The target was an AlpA family phage regulatory protein from Mesorhizobium, possibly just one domain of it. The site was a largely hydrophobic patch of strands and adjoining loops, and the binder was a nanobody.

Target sequence: MVYDAGQAHIPSNSPRAHFLPASLVAERYSISLMTLWRWLRSDLGFPKPLYIGRNRYWLESDLATWEETRRAGSGLVQKGCHQ

Starting nanobody: QVQLQESGGGLVQAGGSLRLSCAASGSISSIKAMGWYRQAPGKEREFVAGIVGGIIEHYADSVKGRFTISRDNAKNTVYLQMNSLKPEDTAVYYCAVITRLGVNILRASGSGDFYWGQGTQVTVSS

Predicted starting complex, target first:
């Protein structure tokens, strides 16, 4: 039986955590490093990094989860407007 | 809960080499980074080398070019190859595992953010 729901097939054989440095995270969202720093201090719920001194590293899976939360939130959540 | 088992310390003459090992077991899926820290008598515990996600390496300036950290992901074991050892490298070396984000691995902590090994003595004689 074949499900044809337009779902992407994701390989299940990725056993290691993939950390991205701040430069690649900024590139991922097409923002500056300054904007990324602002996101960390904001109420966007942006994932926390692991720090090595001043260097910041994010789990790619956390970024993906945050993206899904934003997508679901913008499709489901009213922002307290009378819309 | 992560358990750590360290080995490889000992006495060596200056210029010599040692290789430390630290095997992690238990809740290993939560491991974000592993590292080596050291504490000489009368000094605070300091960062030596760390590896994030099994790939991203960082070294204290005092050991760059002499020490190499590596991780065998299949065995959940981290190694520290210590070459060109100096008497100043004499210390108890601790393996640590970091399981939480938002932590800075250069700032050693006795809090619940790190799981620590028992320590292994490295003594470098002149």
């Amino acid at each position: 039986m074949v499900y044809d729901a337009g779902q992407a097939h994701i390989p299940s054989n990725s056993p290691r955590a993939h950390f991205l440095p701040a430069s690649l995270v900024a590139e991922r969202y097409s923002i500056s490093l300054m904007t990324l720093w602002r996101w960390l201090r904001s109420d966007l719920g942006f994932p926390k990094p692991l720090y090595i001194g001043r260097n910041r590293y994010w789990l790619e899976s956390d970024l993906a989860t945050w993206e899904e939360t934003r997508r679901a939130g913008s499709g489901l959540v009213q922002k307290g407007c009378h819309q | 809960q992560v358990q750590l088992q360290e080995s490889g310390g000992g006495l060596v003459q200056a210029g010599g080499s040692l290789r430390l090992s630290c095997a992690a077991s238990g809740s290993i899926s939560s491991i974000k980074a592993m590292g080596w820290y050291r504490q000489a008598p009368g000094k605070e515990r300091e960062f030596v080398a760390g590896i994030v996600g099994g790939i991203i390496e960082h070294y204290a300036d005092s050991v760059k070019g002499r020490f190499t950290i590596s991780r065998d992901n299949a065995k959940n074991t981290v190694y520290l190859q210590m070459n060109s050892l100096k008497p100043e490298d004499t210390a108890v070396y601790y393996c640590a595992v970091i399981t939480r984000l938002g932590v800075n691995i250069l700032r050693a902590s006795g809090s619940g953010d790190f799981y620590w090994g028992q320590g292994t003595q490295v003594t470098v004689s002149s």

Residues are numbered sequentially along each chain, not by an antibody scheme. Every structure and change in binding described here was computed, and none was measured.

At the start, the nanobody's CDR3 ran alongside a target strand, with backbone hydrogen bonds from binder G102 and V103 and I105 to target P49 and Y51. CDR1 and CDR2 met neighbouring residues, including target F19 and Y57. Substitutions below always refer to the binder.

The first candidate, A33V with N104S, was predicted to be severely damaging. In CDR1, A33 had only grazed target L50, while N104 in CDR3 had touched target Y51 and hydrogen-bonded to the target G53 backbone. The candidate could not be placed reliably, leaving the cause unclear.

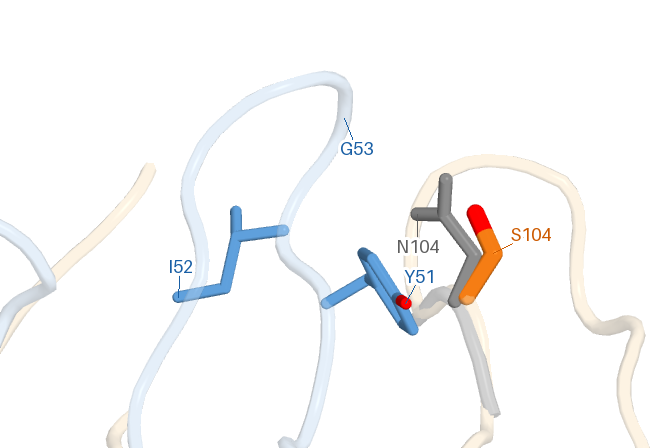
N104S overlaid on the earlier pose near target Y51, I52 and G53, with the old side chain gray, the new one orange and target residues blue. Dashes in these pictures mark polar contacts in a single prediction; the description keeps to bonds found in a majority of the models.

Pairing A33I with R100W also brought a large predicted loss. Both original residues lay at the fringe of target L50, and both replacements were bulky and hydrophobic. With no dependable model of the complex, neither could be singled out.

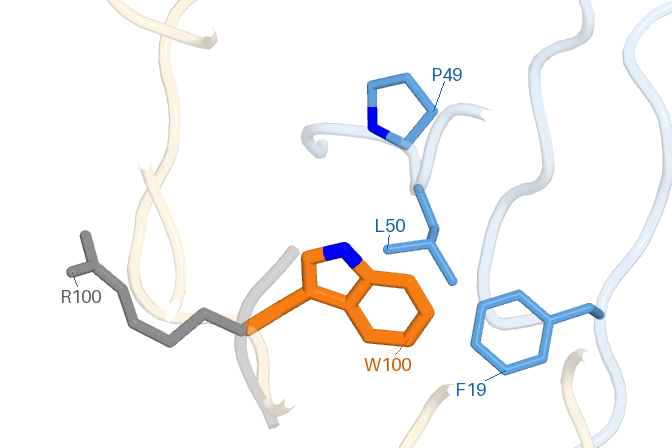
R100W overlaid on the earlier pose near target F19, P49 and L50.

Three CDR3 substitutions, L101M, N104D and L106I, were predicted to be advantageous and gave a new running best. L101 had touched target F19, K48 and P49. In a shifted pose, methionine left K48 but added L50, W58 and L59, suggesting that its flexible chain fitted this hydrophobic surface well. D104 and I106 kept target Y51 and I52 respectively, but both lost G53. The gain belonged to the set as a whole.

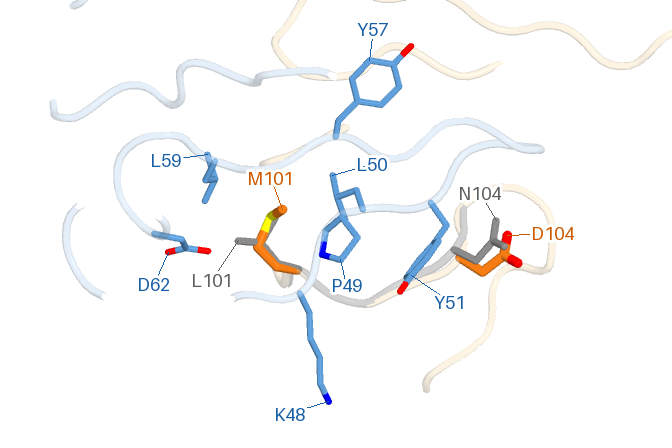
L101M and N104D near target P49, L50, Y51 and L59, with the old binder overlaid on the new pose.

Heavy damage was predicted for K32Y, V52M and I56L together. Y32 in CDR1 still met target F19 and L59, and L56 in CDR2 still met target Y57, while M52 added target I52 and Y57. The pose moved, perhaps to accommodate the larger side chains. Extra contacts did not ensure a better design.

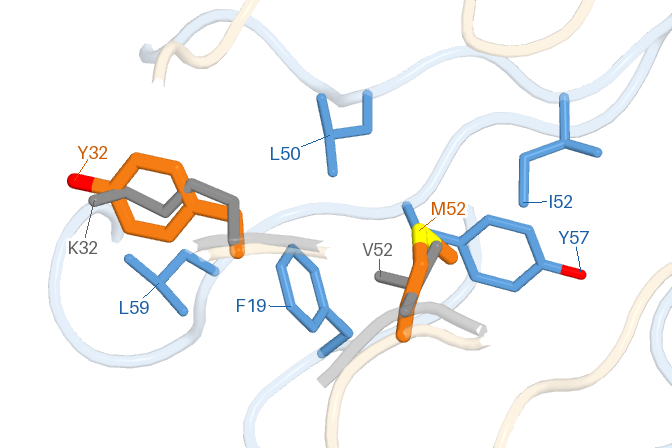
V52M and K32Y near target F19, I52, Y57 and L59, with the old binder overlaid on the new pose.

V52P with D113A was predicted to be tolerated, and the running best stayed. Proline traded target F19 and L50 for I52, and binder K32 lost F19, but binder H58 gained target N55 and a hydrogen bond to Y57. These changes may have balanced out. Position 113 had no stable target contact either way.

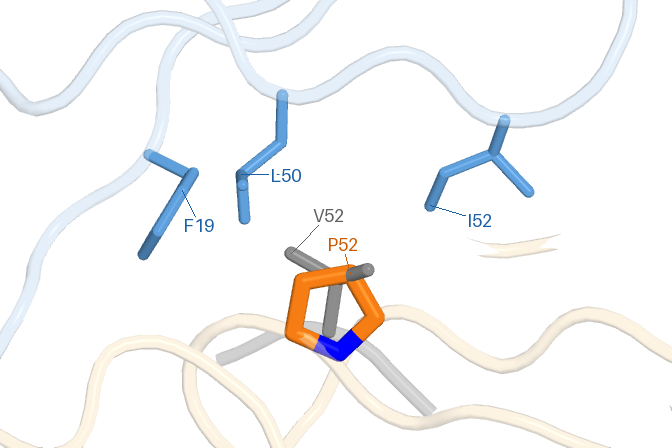
V52P near target F19, L50 and I52.

The combination of I55L, I98L and G102M was strongly damaging in the prediction and produced no trustworthy complex. I55 had brushed the target's N-terminal region, and I98 target L50. G102 had made a backbone hydrogen bond to target P49, which a long side chain may have disturbed.

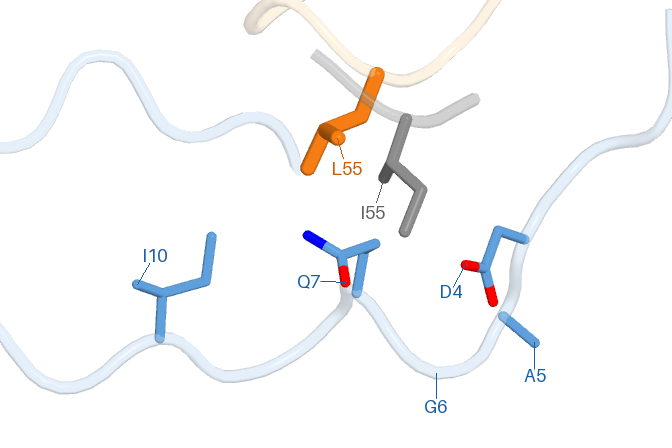
I55L near target D4, A5 and G6.

For I98P, M101Y and I105P, the predicted damage was again large, with no reliable pose. Binder I105 had hydrogen-bonded through its backbone to target Y51, and proline, lacking an amide hydrogen, could have broken that pairing. The rigid ring of Y101 or the second proline might also have contributed.

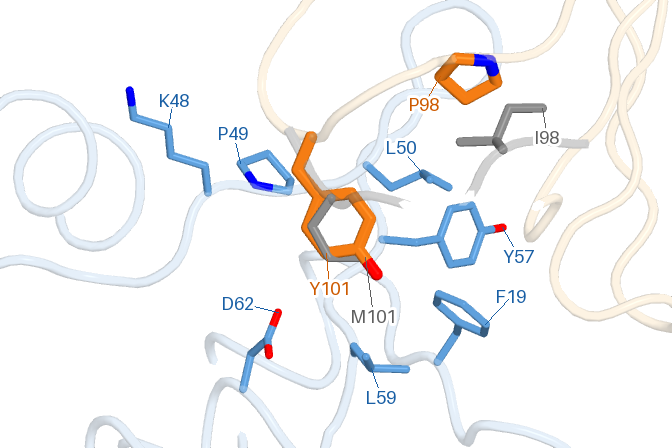
M101Y and I98P near target F19, P49, L50 and L59.

A33F with R100K was predicted to be advantageous and became the running best. Where alanine had skimmed target L50, phenylalanine rested against target I52, a suitable hydrophobic partner. K100 remained peripheral, like the arginine. Binder V52 gained target Y57, and H58 gained target N55 and a hydrogen bond to Y57. The earlier losses with valine and isoleucine at position 33 had thus not meant that it must stay small.

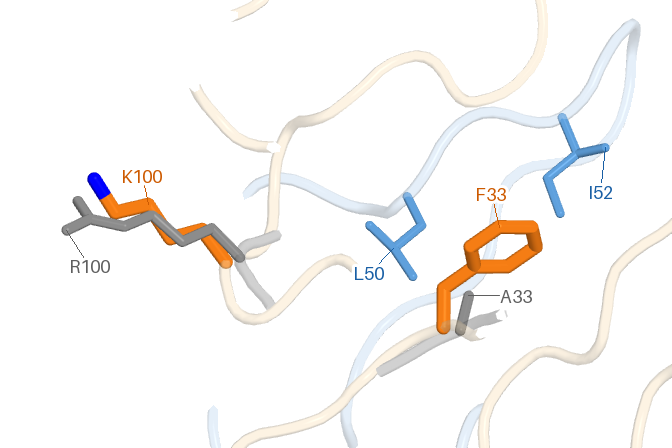
A33F and R100K near target L50 and I52.

Introducing M101P and I106R caused severe predicted damage, and the binder's placement became uncertain. Proline removed the long side chain spanning target F19 to L59 and constrained the backbone beside the strand pairing. Arginine replaced a hydrophobic partner of target I52 with a charged one.

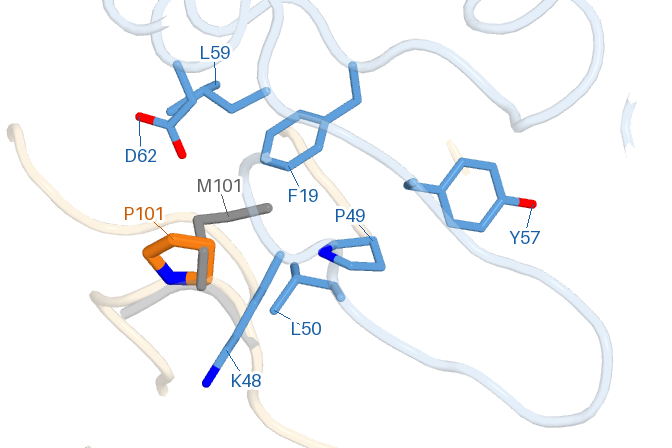
M101P overlaid on the earlier pose near target F19, P49, L50 and L59.

I55V, I98V and G102N were together predicted to be advantageous, and were carried forward. N102 preserved the backbone bond to target P49 and added contact with target K48, so this position could hold a modest polar side chain. V55 had no lasting contact, V98 stayed marginal to target L50, and binder D104 lost target Y51. The K48 contact was a plausible source of the gain, though it was not isolated.

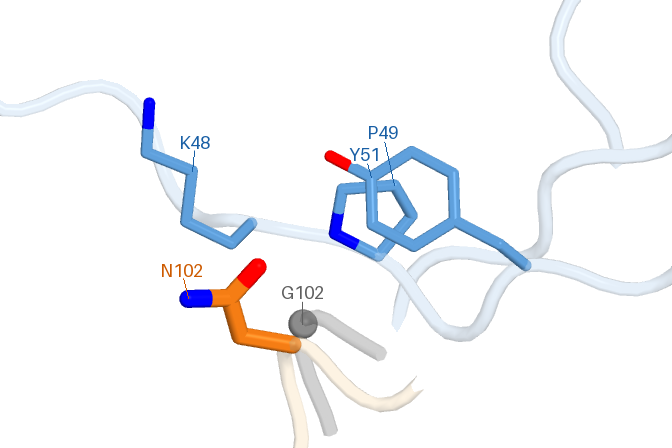
G102N near target K48, P49 and Y51.

A steep predicted decline followed K32M, M101S and I106S. Serine at 101 hardly reached the surface that methionine had covered, probably leaving it poorly filled. M32 exchanged target L59 for L50, the pose shifted, and binder I105 lost its packing against target Y51. A new hydrogen bond from S106 to the target G53 backbone evidently did not compensate.

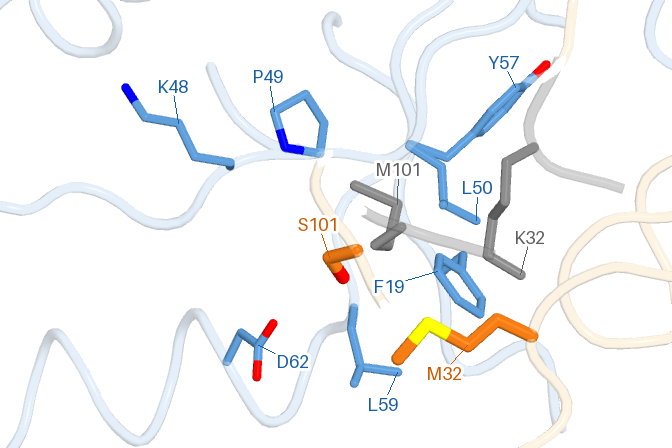
M101S and K32M near target F19, P49, L50 and L59.

In CDR2, G53Y with I56L was predicted to be damaging, though less drastically. Despite its size, tyrosine only brushed target A17 and F19, much as glycine had. L56 retained target Y57, but binder V52 lost that contact and H58 lost target N55, suggesting that the loop sat less well.

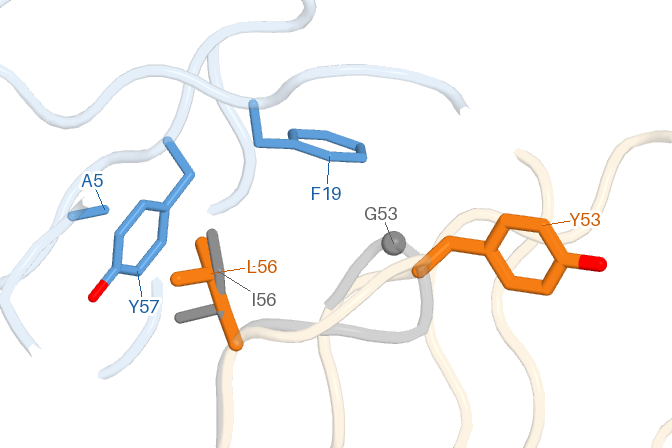
G53Y and I56L near target A5, F19 and Y57, with the old binder overlaid on the new pose.

The candidate carrying M101I and G110S was predicted to be highly damaging. Isoleucine touched target F19, K48 and P49, like the original leucine, and gave up L50, W58 and L59. Since position 110 made no persistent contact, the shorter, branched side chain at 101 was the likelier cause. Hydrophobicity alone seemed insufficient there.

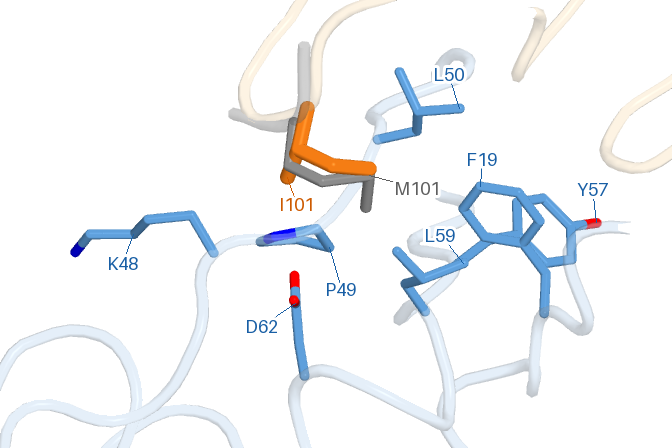
M101I near target F19, K48, P49, L50 and L59.

I28V, K32T and G53N came with a large predicted penalty and no credible pose. I28 had no regular target partner, and G53 had been marginal. Threonine may have been too short to replace the hydrocarbon stem of K32 against target F19 and L59, but the contacts could not settle this.

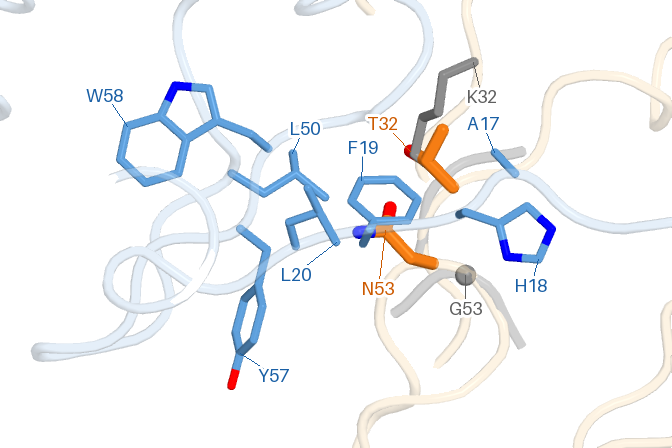
K32T and G53N overlaid on the earlier pose near target A17, F19 and Y57.

Two reversions, F33A and N102G, joined by I106R, were predicted to be damaging. A33 lost target I52, and G102 lost target K48 while keeping its backbone bond. This fitted a useful role for F33 and N102, although the third substitution clouded the comparison. R106 still touched target I52 in a modelled complex, making proline the stronger suspect in the earlier M101P candidate.

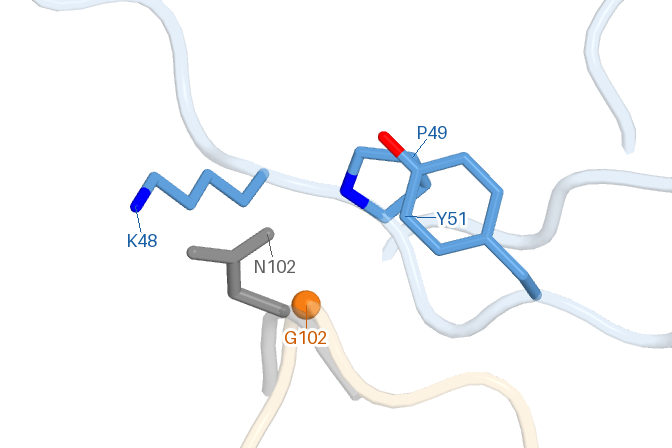
N102G near target K48, P49 and Y51.

With I28P, V98L and M101L, predicted binding fell sharply and no pose could be trusted. Leucine at 101 had been compatible with the starting complex, so it was unlikely to explain everything. Proline may have distorted CDR1, and both candidates with leucine at 98, near target L50, had now fared badly.

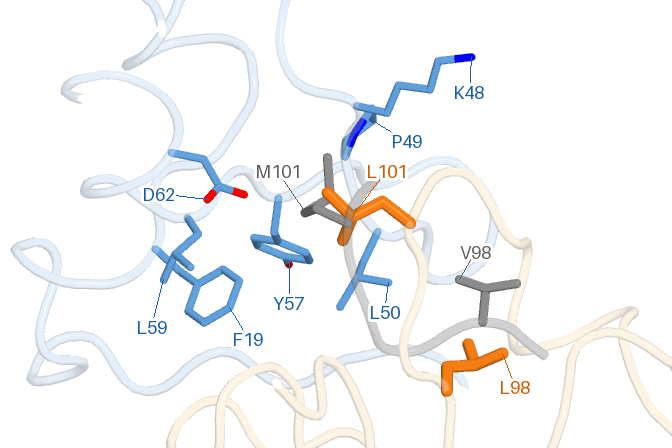
M101L and V98L near target F19, P49, L50 and L59.

I56L with I105L was predicted to be tolerated and left the running best in place. L56 kept target Y57. L105 kept target Y51 and I52, including the backbone bond, and added L50, while binder framework residue F47 reached target I52. Leucine thus seemed acceptable at both positions, pointing to the accompanying substitutions in the earlier I56L losses.

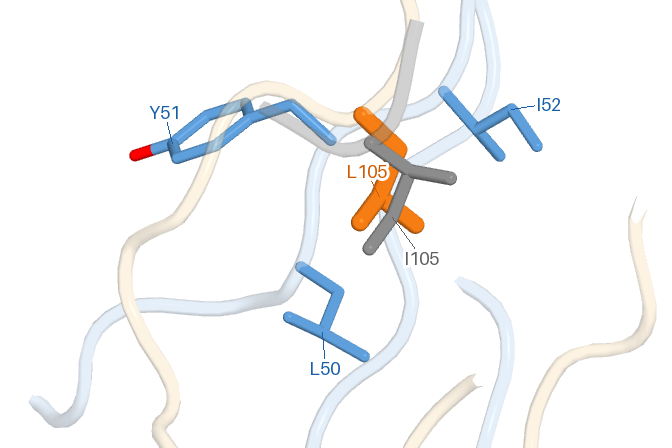
I105L near target L50, Y51 and I52.

The best design overall carried A33F, I55V, I98V, R100K, L101M, G102N, N104D and L106I. It was predicted to bind far better than the start, with a confidently modelled interface.

Final nanobody: QVQLQESGGGLVQAGGSLRLSCAASGSISSIKFMGWYRQAPGKEREFVAGIVGGVIEHYADSVKGRFTISRDNAKNTVYLQMNSLKPEDTAVYYCAVVTKMNVDIIRASGSGDFYWGQGTQVTVSS

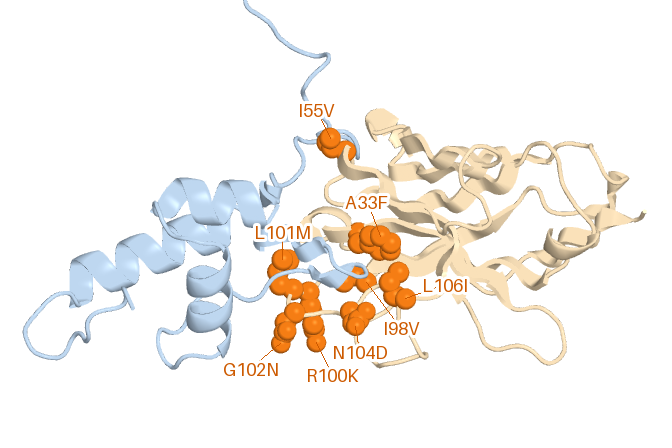
The whole final complex, with the target pale blue, the binder pale orange and side chains that differ from the start as orange spheres.

Against this target, the predictions favored a CDR3 whose backbone paired with target P49 and Y51 through binder positions 102, 103 and 105. Beside that pairing, they favored a long, flexible methionine at 101, covering target F19, P49, L50, W58 and L59, and asparagine at 102 next to target K48. Target I52 was best met by hydrophobic side chains: phenylalanine at 33, isoleucine or leucine at 105, and isoleucine at 106. Binder K32 and V52 covered target F19, while isoleucine or leucine at 56 and a hydrogen-bonding H58 engaged target Y57.

The predictions disfavored candidates that replaced M101 or K32, enlarged binder G53, put leucine at 98, or placed proline within or beside the paired stretch of CDR3. Because these substitutions always came with others, each is a caution rather than a proven cause.